# Fitting a nanobody to an acidic helix end and a hydrophobic patch

A site that places carboxylates beside hydrophobic side chains poses two problems at once. Nonpolar surface favors burial, while a carboxylate gives up its water reluctantly and needs polar partners in return. Our target, a bacterial polymerase nucleotidyl transferase domain-containing protein, presents such a site to a 116-residue nanobody.

Target sequence: MNKAIIDEAAAVLKSVLTDEFGDGIELTMFGSAVRGTYDRESDIDILVLLPFEPTTNIEETIFGIAFDIELKYNIVFGLIVYSGRFWNSELAATMPLHRNIEREGARI

Starting nanobody: QVQLVESGGGLVQPGGRLRLSCAASGFTGPIGLAQWYRQSPGTERELVAAISRGGYFIDYGDSVKGRFTISRDNAKTTVYLEMNSLKPEDTATYYCSAYHGTDEYWGRGTQVTVSS

Predicted starting complex, target first:
Amino acid sequence: MNKAIIDEAAAVLKSVLTDEFGDGIELTMFGSAVRGTYDRESDIDILVLLPFEPTTNIEETIFGIAFDIELKYNIVFGLIVYSGRFWNSELAATMPLHRNIEREGARI
Amino acid sequence: QVQLVESGGGLVQPGGRLRLSCAASGFTGPIGLAQWYRQSPGTERELVAAISRGGYFIDYGDSVKGRFTISRDNAKTTVYLEMNSLKPEDTATYYCSAYHGTDEYWGRGTQVTVSS
Repeated sequence: MNKAIIDEAAAVLKSVLTDEFGDGIELTMFGSAVRGTYDRESDIDILVLLPFEPTTNIEETIFGIAFDIELKYNIVFGLIVYSGRFWNSELAATMPLHRNIEREGARI
Repeated sequence: QVQLVESGGGLVQPGGRLRLSCAASGFTGPIGLAQWYRQSPGTERELVAAISRGGYFIDYGDSVKGRFTISRDNAKTTVYLEMNSLKPEDTATYYCSAYHGTDEYWGRGTQVTVSS
């Protein structure tokens, strides 16, 4: 699996989610895909921020869209879904994950 | 500048039907997630139905499943709620909402009254 395939799959995910939910969503790649330490078995880690509160049904829809792309590109996404409101809260700012993504995440 | 205007409300007998429309104007791009909410006096606003732009996501409140259908016409920038088998409990002000960027916009509402 190479960076070109990863970038294309991430761009398709961004495009489909933006088309469905609007341009208020944000996608940020993090983890091994950004650091260049991924291999064939690595997840492609992506933070998805929504302008509304994610319900279980909304999350399941997002995961279903991602699954179709995973099959097409033979990759596995590691999606984490939050609202932008939560992600920008003082509580979220204390999370190690938040600090890592703010330091090294790559906006898609 | 984004404006949502609901129409189609009115007085109807139990078992009747209505079709609500939510017309959007002033958008500089497509609306994404669109929703119908309702509220009766003395109660909290509740979700009735939601639909994403391409229809990958459609959801309904439990009390309306099987009776109401949300749809949209993206060319007309309009969202619909088909309401069948109406009950007195469906009496409420119905509001359309939608997201543009990170902001949520609301219409003024349209009254639906179901009474014998």

All structures and binding outcomes here are computed, not measured. Numbering runs sequentially along each chain, without an antibody scheme.

On the target, a helix carrying Val16, Asp19, Glu20 and Phe21 ends in the loop Gly22, Asp23, Gly24. Nearby lie a loop with Pro51 and Phe52 and a helix with Asn57, Ile58, Thr61 and Ile65. Of the nanobody's binding loops, CDR2 surrounds Glu20 and reaches the latter helix, CDR1 meets the phenylalanines, and CDR3 covers Pro51 and Phe52. Each mutant is compared with its parent, the best design so far.

## CDR1 and the target's phenylalanines

Under L33Q, the interface is predicted to become far weaker. Binder Leu33 rests against target Phe21 and Phe52, whereas the glutamine mutant has no reliably modelled placement on the target. A likely reason is that an amide is costly to bury between rings that offer it poor hydrogen-bonding partners. Leucine stays.

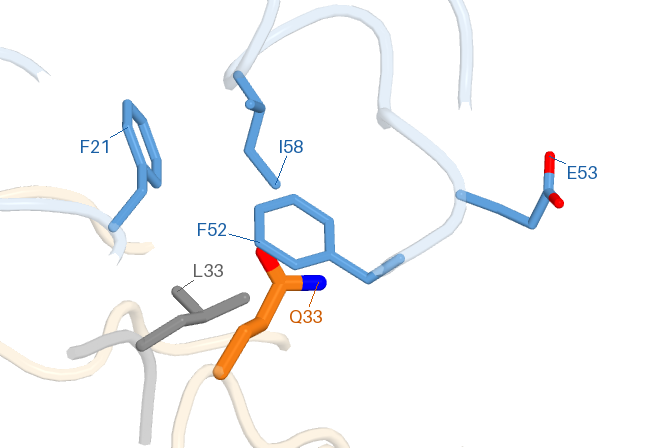
L33Q beside target Phe21, Phe52, Glu53 and Ile58, with the old side chain gray, the new one orange and target residues blue. In every panel, a dashed line is a polar contact in that particular model; some don't hold up in repeat predictions, and the text doesn't count them.

## CDR2 around target Asp19 and Glu20

Mutant R53K behaves in the model as a poorer binder. Lysine preserves the main-chain hydrogen bond between binder Arg53 and target Glu20, but its packing shifts from Glu20 to Asp19. Binder Gly55 loses its bond to Glu20, and binder Tyr56 leaves target Ile65. Since the charge is unchanged, a disturbance of the loop may explain the decline. Arginine is retained.

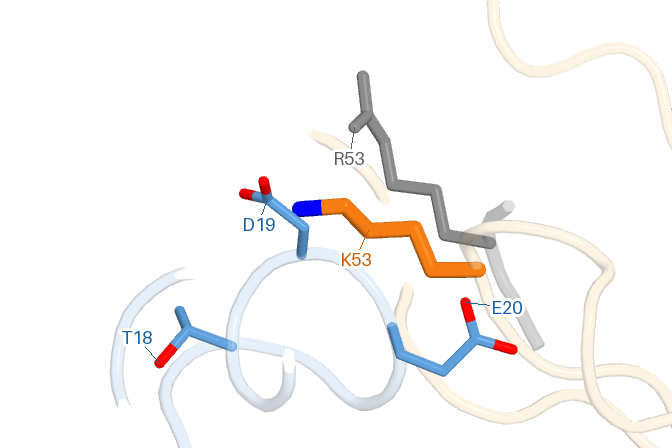
R53K with target Thr18, Asp19 and Glu20.

Following G54T, the target is expected to be bound about as well as by the parent. Threonine keeps the backbone hydrogen bond from binder Gly54 to target Glu20, adding a side-chain bond and packing. Binder Arg53 and Tyr56 gain contacts with target Asp19 and Thr61, respectively, but the backbones of binder Gly55 and Tyr56 release Glu20. Gains and losses appear to cancel, and the parent stands.

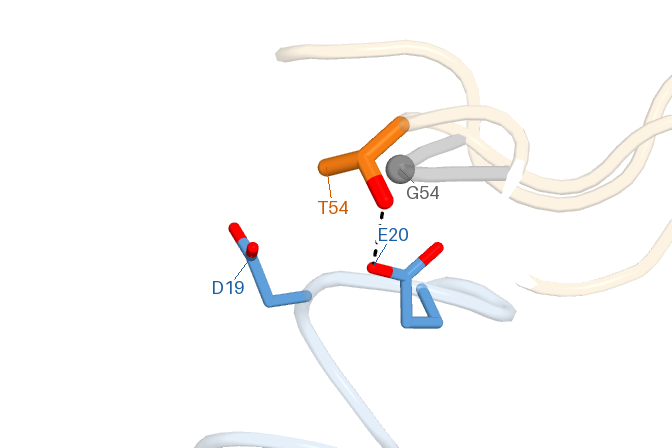
G54T with target Asp19 and Glu20.

The mutation G54R gives a predicted improvement in binding. Arginine retains glycine's backbone bond to target Glu20, lies against that residue, and forms a salt bridge with target Asp19. Binder Arg53 gains a backbone bond to Glu20, while Gly55 and Tyr56 lose theirs. A hydrogen-bond donor plausibly suits this acidic edge, although the charge cannot be separated from the adjustment of the loop. This mutant becomes the parent.

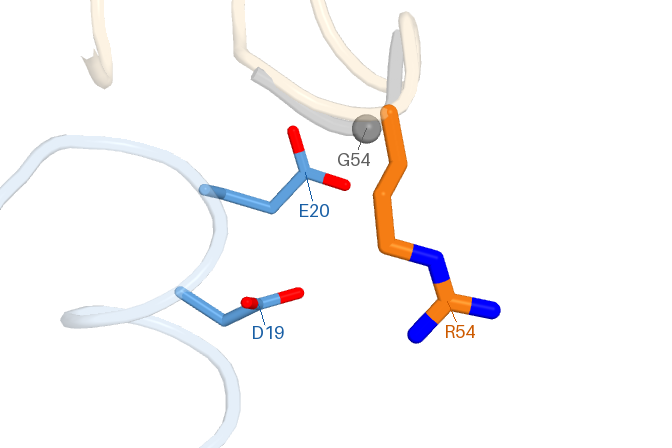
G54R with target Asp19 and Glu20.

With S52H, the modelled interface becomes much weaker. Binder Ser52 hydrogen-bonds to target Glu20 and sits close against both Glu20 and Phe21. Histidine yields no dependable complex, so its contacts are unknown, but an imidazole ring is probably too large for the space serine occupies. The mutation is dropped.

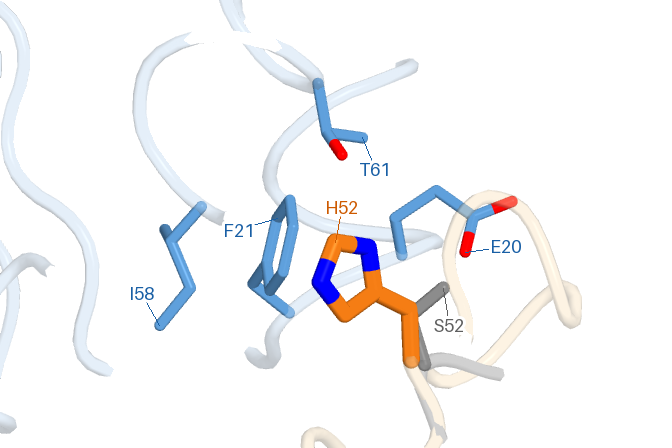
S52H laid onto the parent's pose, with target Glu20, Phe21, Ile58 and Thr61.

## CDR1 and CDR2 where the target helix ends

Mutant G29K is computed to be an improved binder. Gly29, in CDR1, has no lasting contact with the target. Lysine reaches target Asp23, lying against it and forming a salt bridge, and binder Thr102 gains contact with target Gly24. The benefit seems to come from giving an idle position a polar side chain that can engage the acidic loop. G29K joins G54R in the parent.

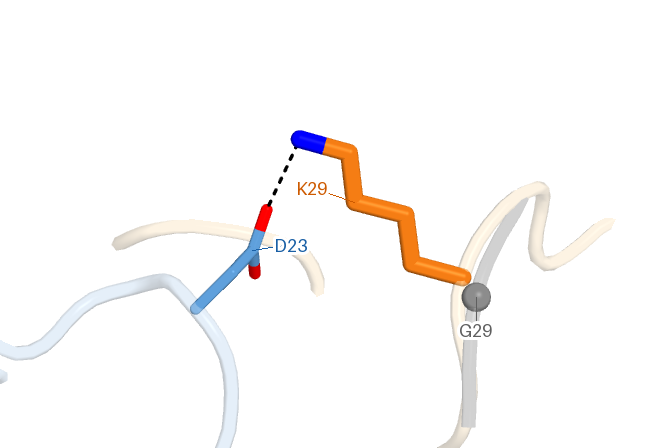
G29K with target Asp23.

After S52G, the target is predicted to be bound better than by the parent. Serine's hydrogen bond and packing disappear, and glycine only grazes target Glu20. Around it, binder Gly55 recovers its backbone bond to Glu20 while Arg53 loses one. Binder Arg54 shifts its packing from Glu20 to target Asp19, and binder Tyr56 reaches target Val16. Removing the side chain may let the loop settle more comfortably, which would repay the lost hydrogen bond. The parent now carries G29K + S52G + G54R.

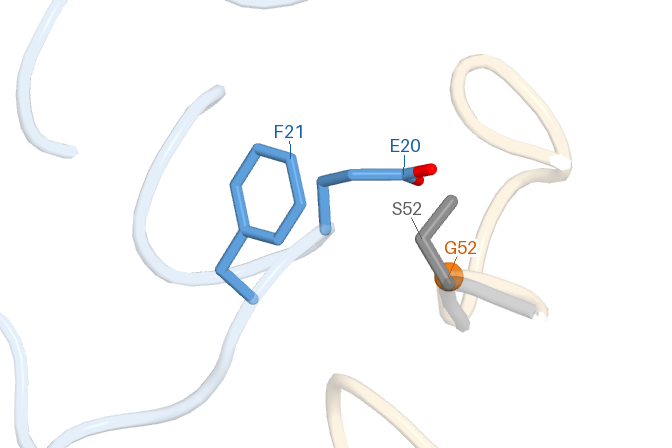
S52G with target Glu20 and Phe21.

The mutation K29S leaves predicted binding essentially unchanged. In the current parent, binder Lys29 touches target Asp23 without a steady salt bridge, and serine replaces that contact with a hydrogen bond. A polar contact with Asp23 therefore seems sufficient, with or without a positive charge. The parent keeps lysine.

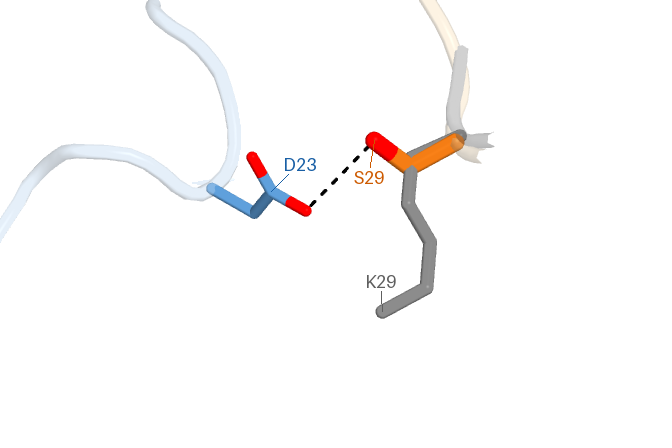
K29S with target Asp23.

## The CDR2 turn and its approach to the helices

Under G55Y, the interface is expected to be neither stronger nor weaker. Binder position 55 bonds to target Glu20 through its backbone with either residue, and the new ring finds no target partner. Binder Arg53 gains a backbone bond to Glu20 without evident benefit. The side chain probably points toward solvent, and glycine stays.

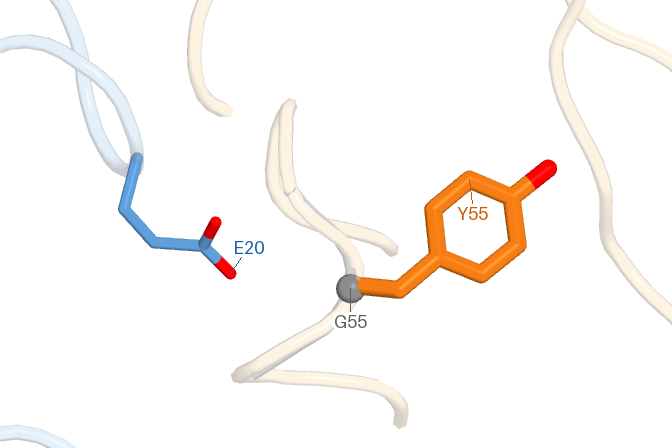
G55Y with target Glu20.

Mutant Y56K is modelled as roughly equivalent to the parent. Binder Tyr56 lies across target Val16, Glu20 and Ile65 and bonds to Glu20 through its backbone. Lysine keeps all of this except the Val16 contact. Its methylene chain can apparently supply much of the nonpolar surface of the ring, but the mutation is not adopted.

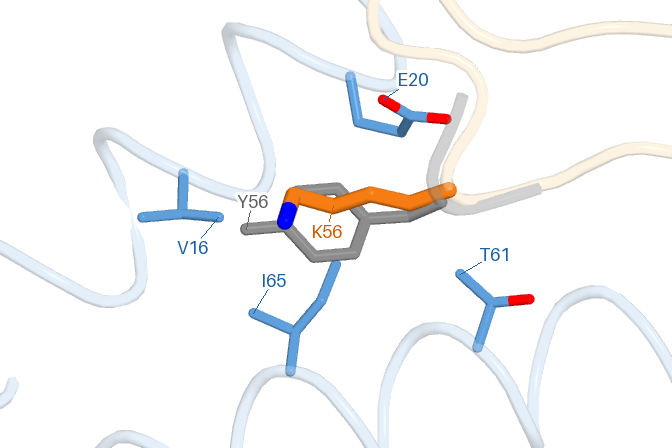
Y56K with target Val16, Glu20, Thr61 and Ile65.

Following G52L, the target is predicted to be bound far worse than by the parent. Where binder Gly52 scarcely meets target Glu20, leucine presses against both Glu20 and Phe21. Meanwhile binder Gly55 and Phe57 lose their backbone bonds to Glu20, and binder Tyr56 leaves target Val16. Leucine seems to act as a wedge, making its own contacts at the expense of its neighbors. Glycine remains.

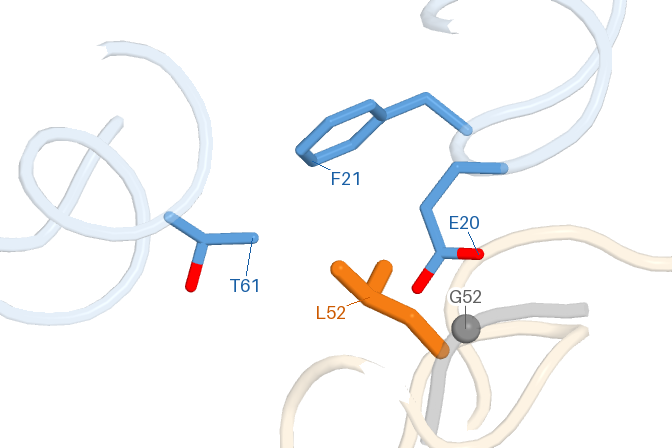
G52L with target Glu20, Phe21 and Thr61.

For G55H, the computed outcome is no appreciable change in binding. As with tyrosine here, the backbone bond to target Glu20 persists, the ring adds no contact, and binder Arg53 gains a backbone bond to Glu20. This supports the view that position 55 works through its main chain. The parent is unchanged.

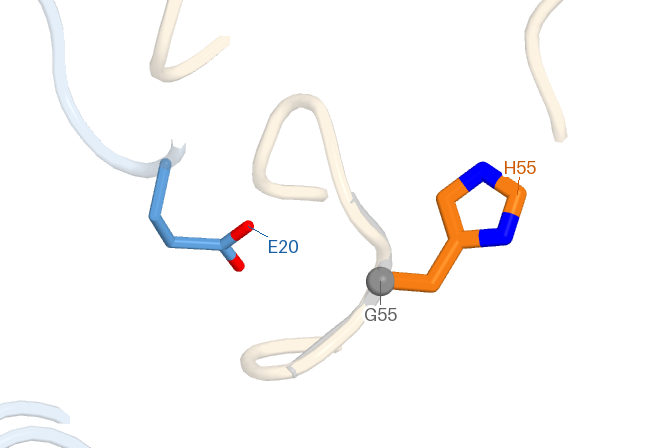
G55H with target Glu20.

With Y56W, the predicted interface is about as strong as before. Tryptophan reproduces tyrosine's contacts with target Val16, Glu20 and Ile65, including the backbone bond, and binder Arg53 adds a backbone bond to Glu20. The larger ring reaches no new target residue, which may be why its extra surface earns nothing. Tyrosine is retained.

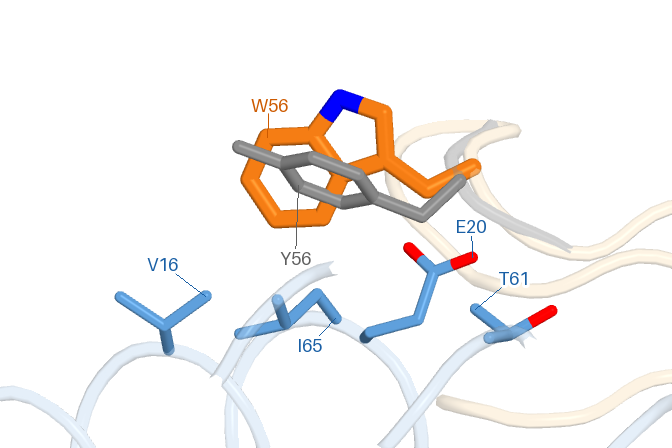
Y56W with target Val16, Glu20, Thr61 and Ile65.

## Binder positions facing target Asp19 to Gly22

Mutant G32L behaves in the model as a severely compromised binder. Gly32, in CDR1, skims the target from Asp19 through Gly22, and with leucine no trustworthy arrangement of the complex emerges. Light contacts around a glycine can look like room to fill, but here they more likely mark an approach too close for a bulky side chain. The mutation is discarded.

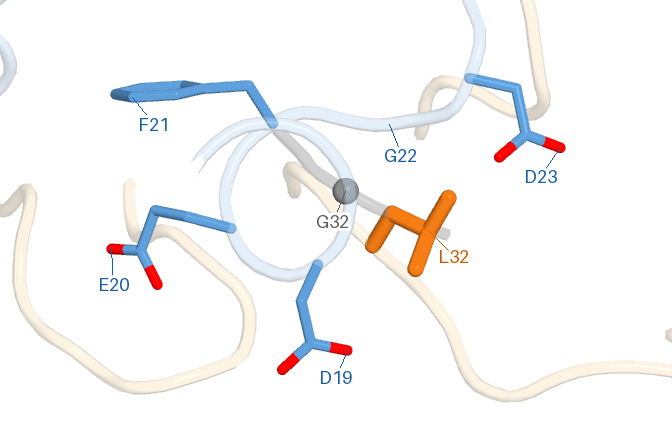
G32L with target Asp19, Glu20, Phe21, Gly22 and Asp23.

After G52Q, the target is expected to be bound much less well than by the parent. Binder Gly52 just brushes target Glu20, while the glutamine mutant cannot be placed with confidence. Histidine, leucine and glutamine differ in chemistry yet all do badly here, which points to size as the shared problem. Glycine stays.

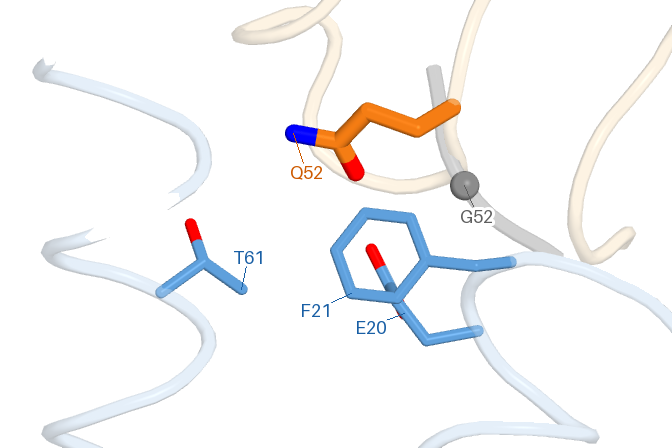
G52Q with target Glu20, Phe21 and Thr61.

The mutation R53G makes little difference to predicted binding. Binder Arg53 gives up its salt bridge to target Asp19 and its packing against Asp19 and Glu20. Glycine keeps the main-chain bond to Glu20 and adds another, and binder Leu33 also bonds to the Glu20 backbone. Contact with target Val16 passes from binder Tyr56 to Arg54, and binder Asp59 loses packing against target Asn57.

Backbone bonds may compensate for the missing side chain. Together with the decline for lysine in an earlier parent, this suggests that the seating of the loop matters more here than charge. The parent keeps arginine.

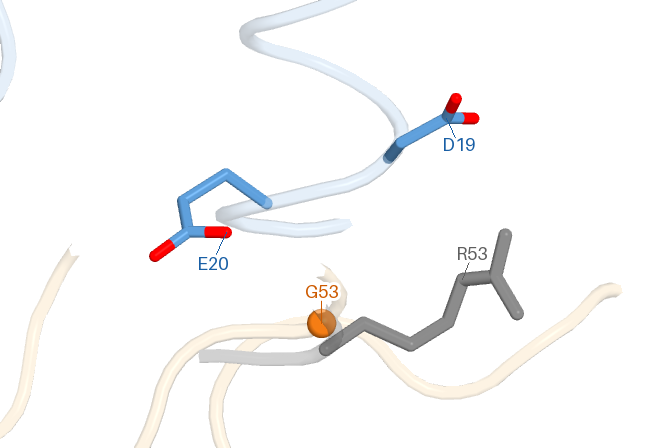
R53G with target Asp19 and Glu20.

Under R54N, the modelled interface is neither stronger nor weaker. Asparagine loses arginine's salt bridge and packing with target Asp19 but retains the backbone bond to Glu20, and binder Leu33 gains a main-chain bond to target Phe21. The salt bridge thus appears dispensable in this parent, perhaps because the new bond offsets it. Arginine is carried forward.

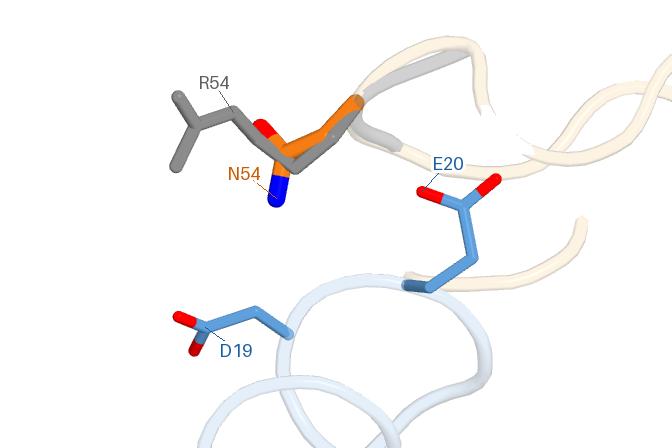
R54N with target Asp19 and Glu20.

## The CDR3 and CDR2 flanks

Mutant Y99K is predicted to be a far poorer binder. Tyr99, in CDR3, covers target Pro51 and Phe52, whereas lysine touches only Phe52. Binder Thr102 also leaves Pro51, and binder Lys29 and Asp59 lose packing against target Asp23 and Asn57, respectively. Aromatic rings fit well against proline, and this one may steady the whole nanobody as a flexible, charged chain cannot. Tyrosine remains.

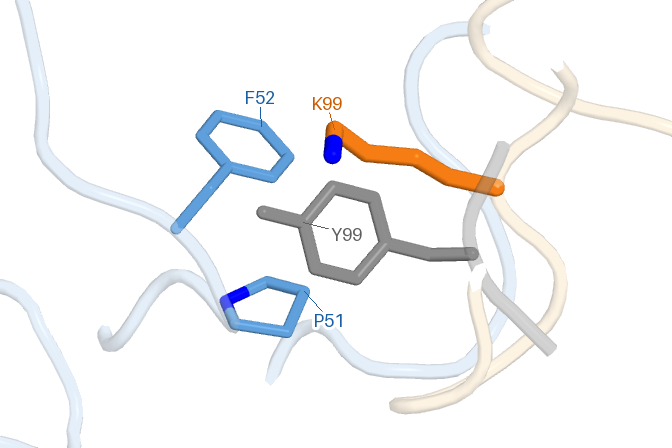
Y99K with target Pro51 and Phe52.

Following R54Y, the target is expected to be bound worse than by the parent. Tyrosine still touches target Asp19 and keeps the backbone bond to Glu20, but the salt bridge is gone and binder Tyr56 leaves target Val16. Because asparagine also lacks the bridge and is tolerated, lost charge alone is an inadequate explanation. The rigid ring may shift the loop while offering no compensating bond. The parent stands.

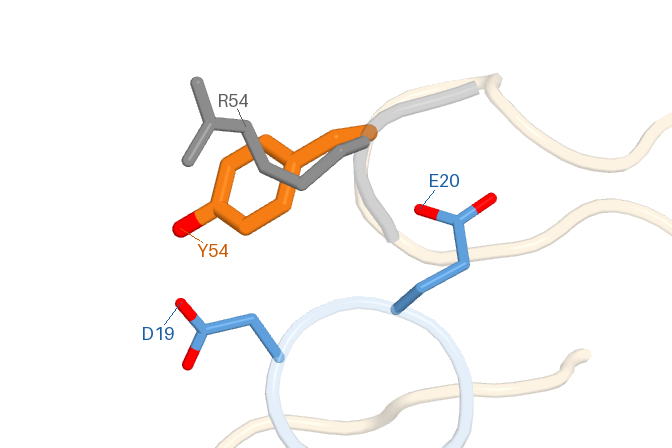
R54Y with target Asp19 and Glu20.

## The whole interface

The best design is G29K + S52G + G54R. Its interface is modelled with confidence, and it is predicted to bind far better than the starting nanobody.

Final nanobody: QVQLVESGGGLVQPGGRLRLSCAASGFTKPIGLAQWYRQSPGTERELVAAIGRRGYFIDYGDSVKGRFTISRDNAKTTVYLEMNSLKPEDTATYYCSAYHGTDEYWGRGTQVTVSS

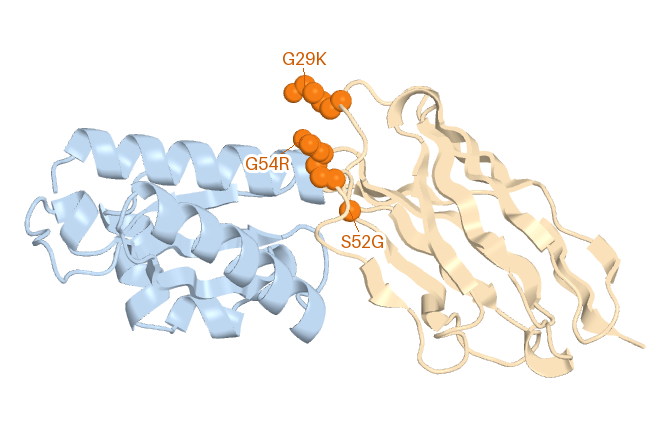
The final complex, with the target pale blue, the binder pale orange and the side chains that differ from the start as orange spheres.

The predictions favor a binder that holds target Glu20 with the backbone of CDR2, from positions 53 to 57. That close approach appears to need glycine at binder position 32 and a very small residue at 52, where glycine outperforms serine.

They also favor nonpolar cover for the hydrophobic patch, with binder Leu33 against target Phe52 and the ring of binder Tyr99 over target Pro51 and Phe52. Binder Phe57 spans target Phe21, Asn57, Ile58 and Thr61, and binder Asp59 bonds to target Asn57, although no mutant tests either position.

The edges allow more choice. Binder position 29 does well with a polar partner for target Asp23, either lysine or serine. Position 54 favors arginine or asparagine over tyrosine. Position 53 accepts arginine or glycine, though lysine does worse in the starting design. Position 55 tolerates rings, and 56 accepts an aromatic or long side chain that reaches target Ile65. Above all, the predictions advise against bulk at binder positions 32 and 52, a polar amide in place of Leu33, and a flexible charged chain in place of Tyr99.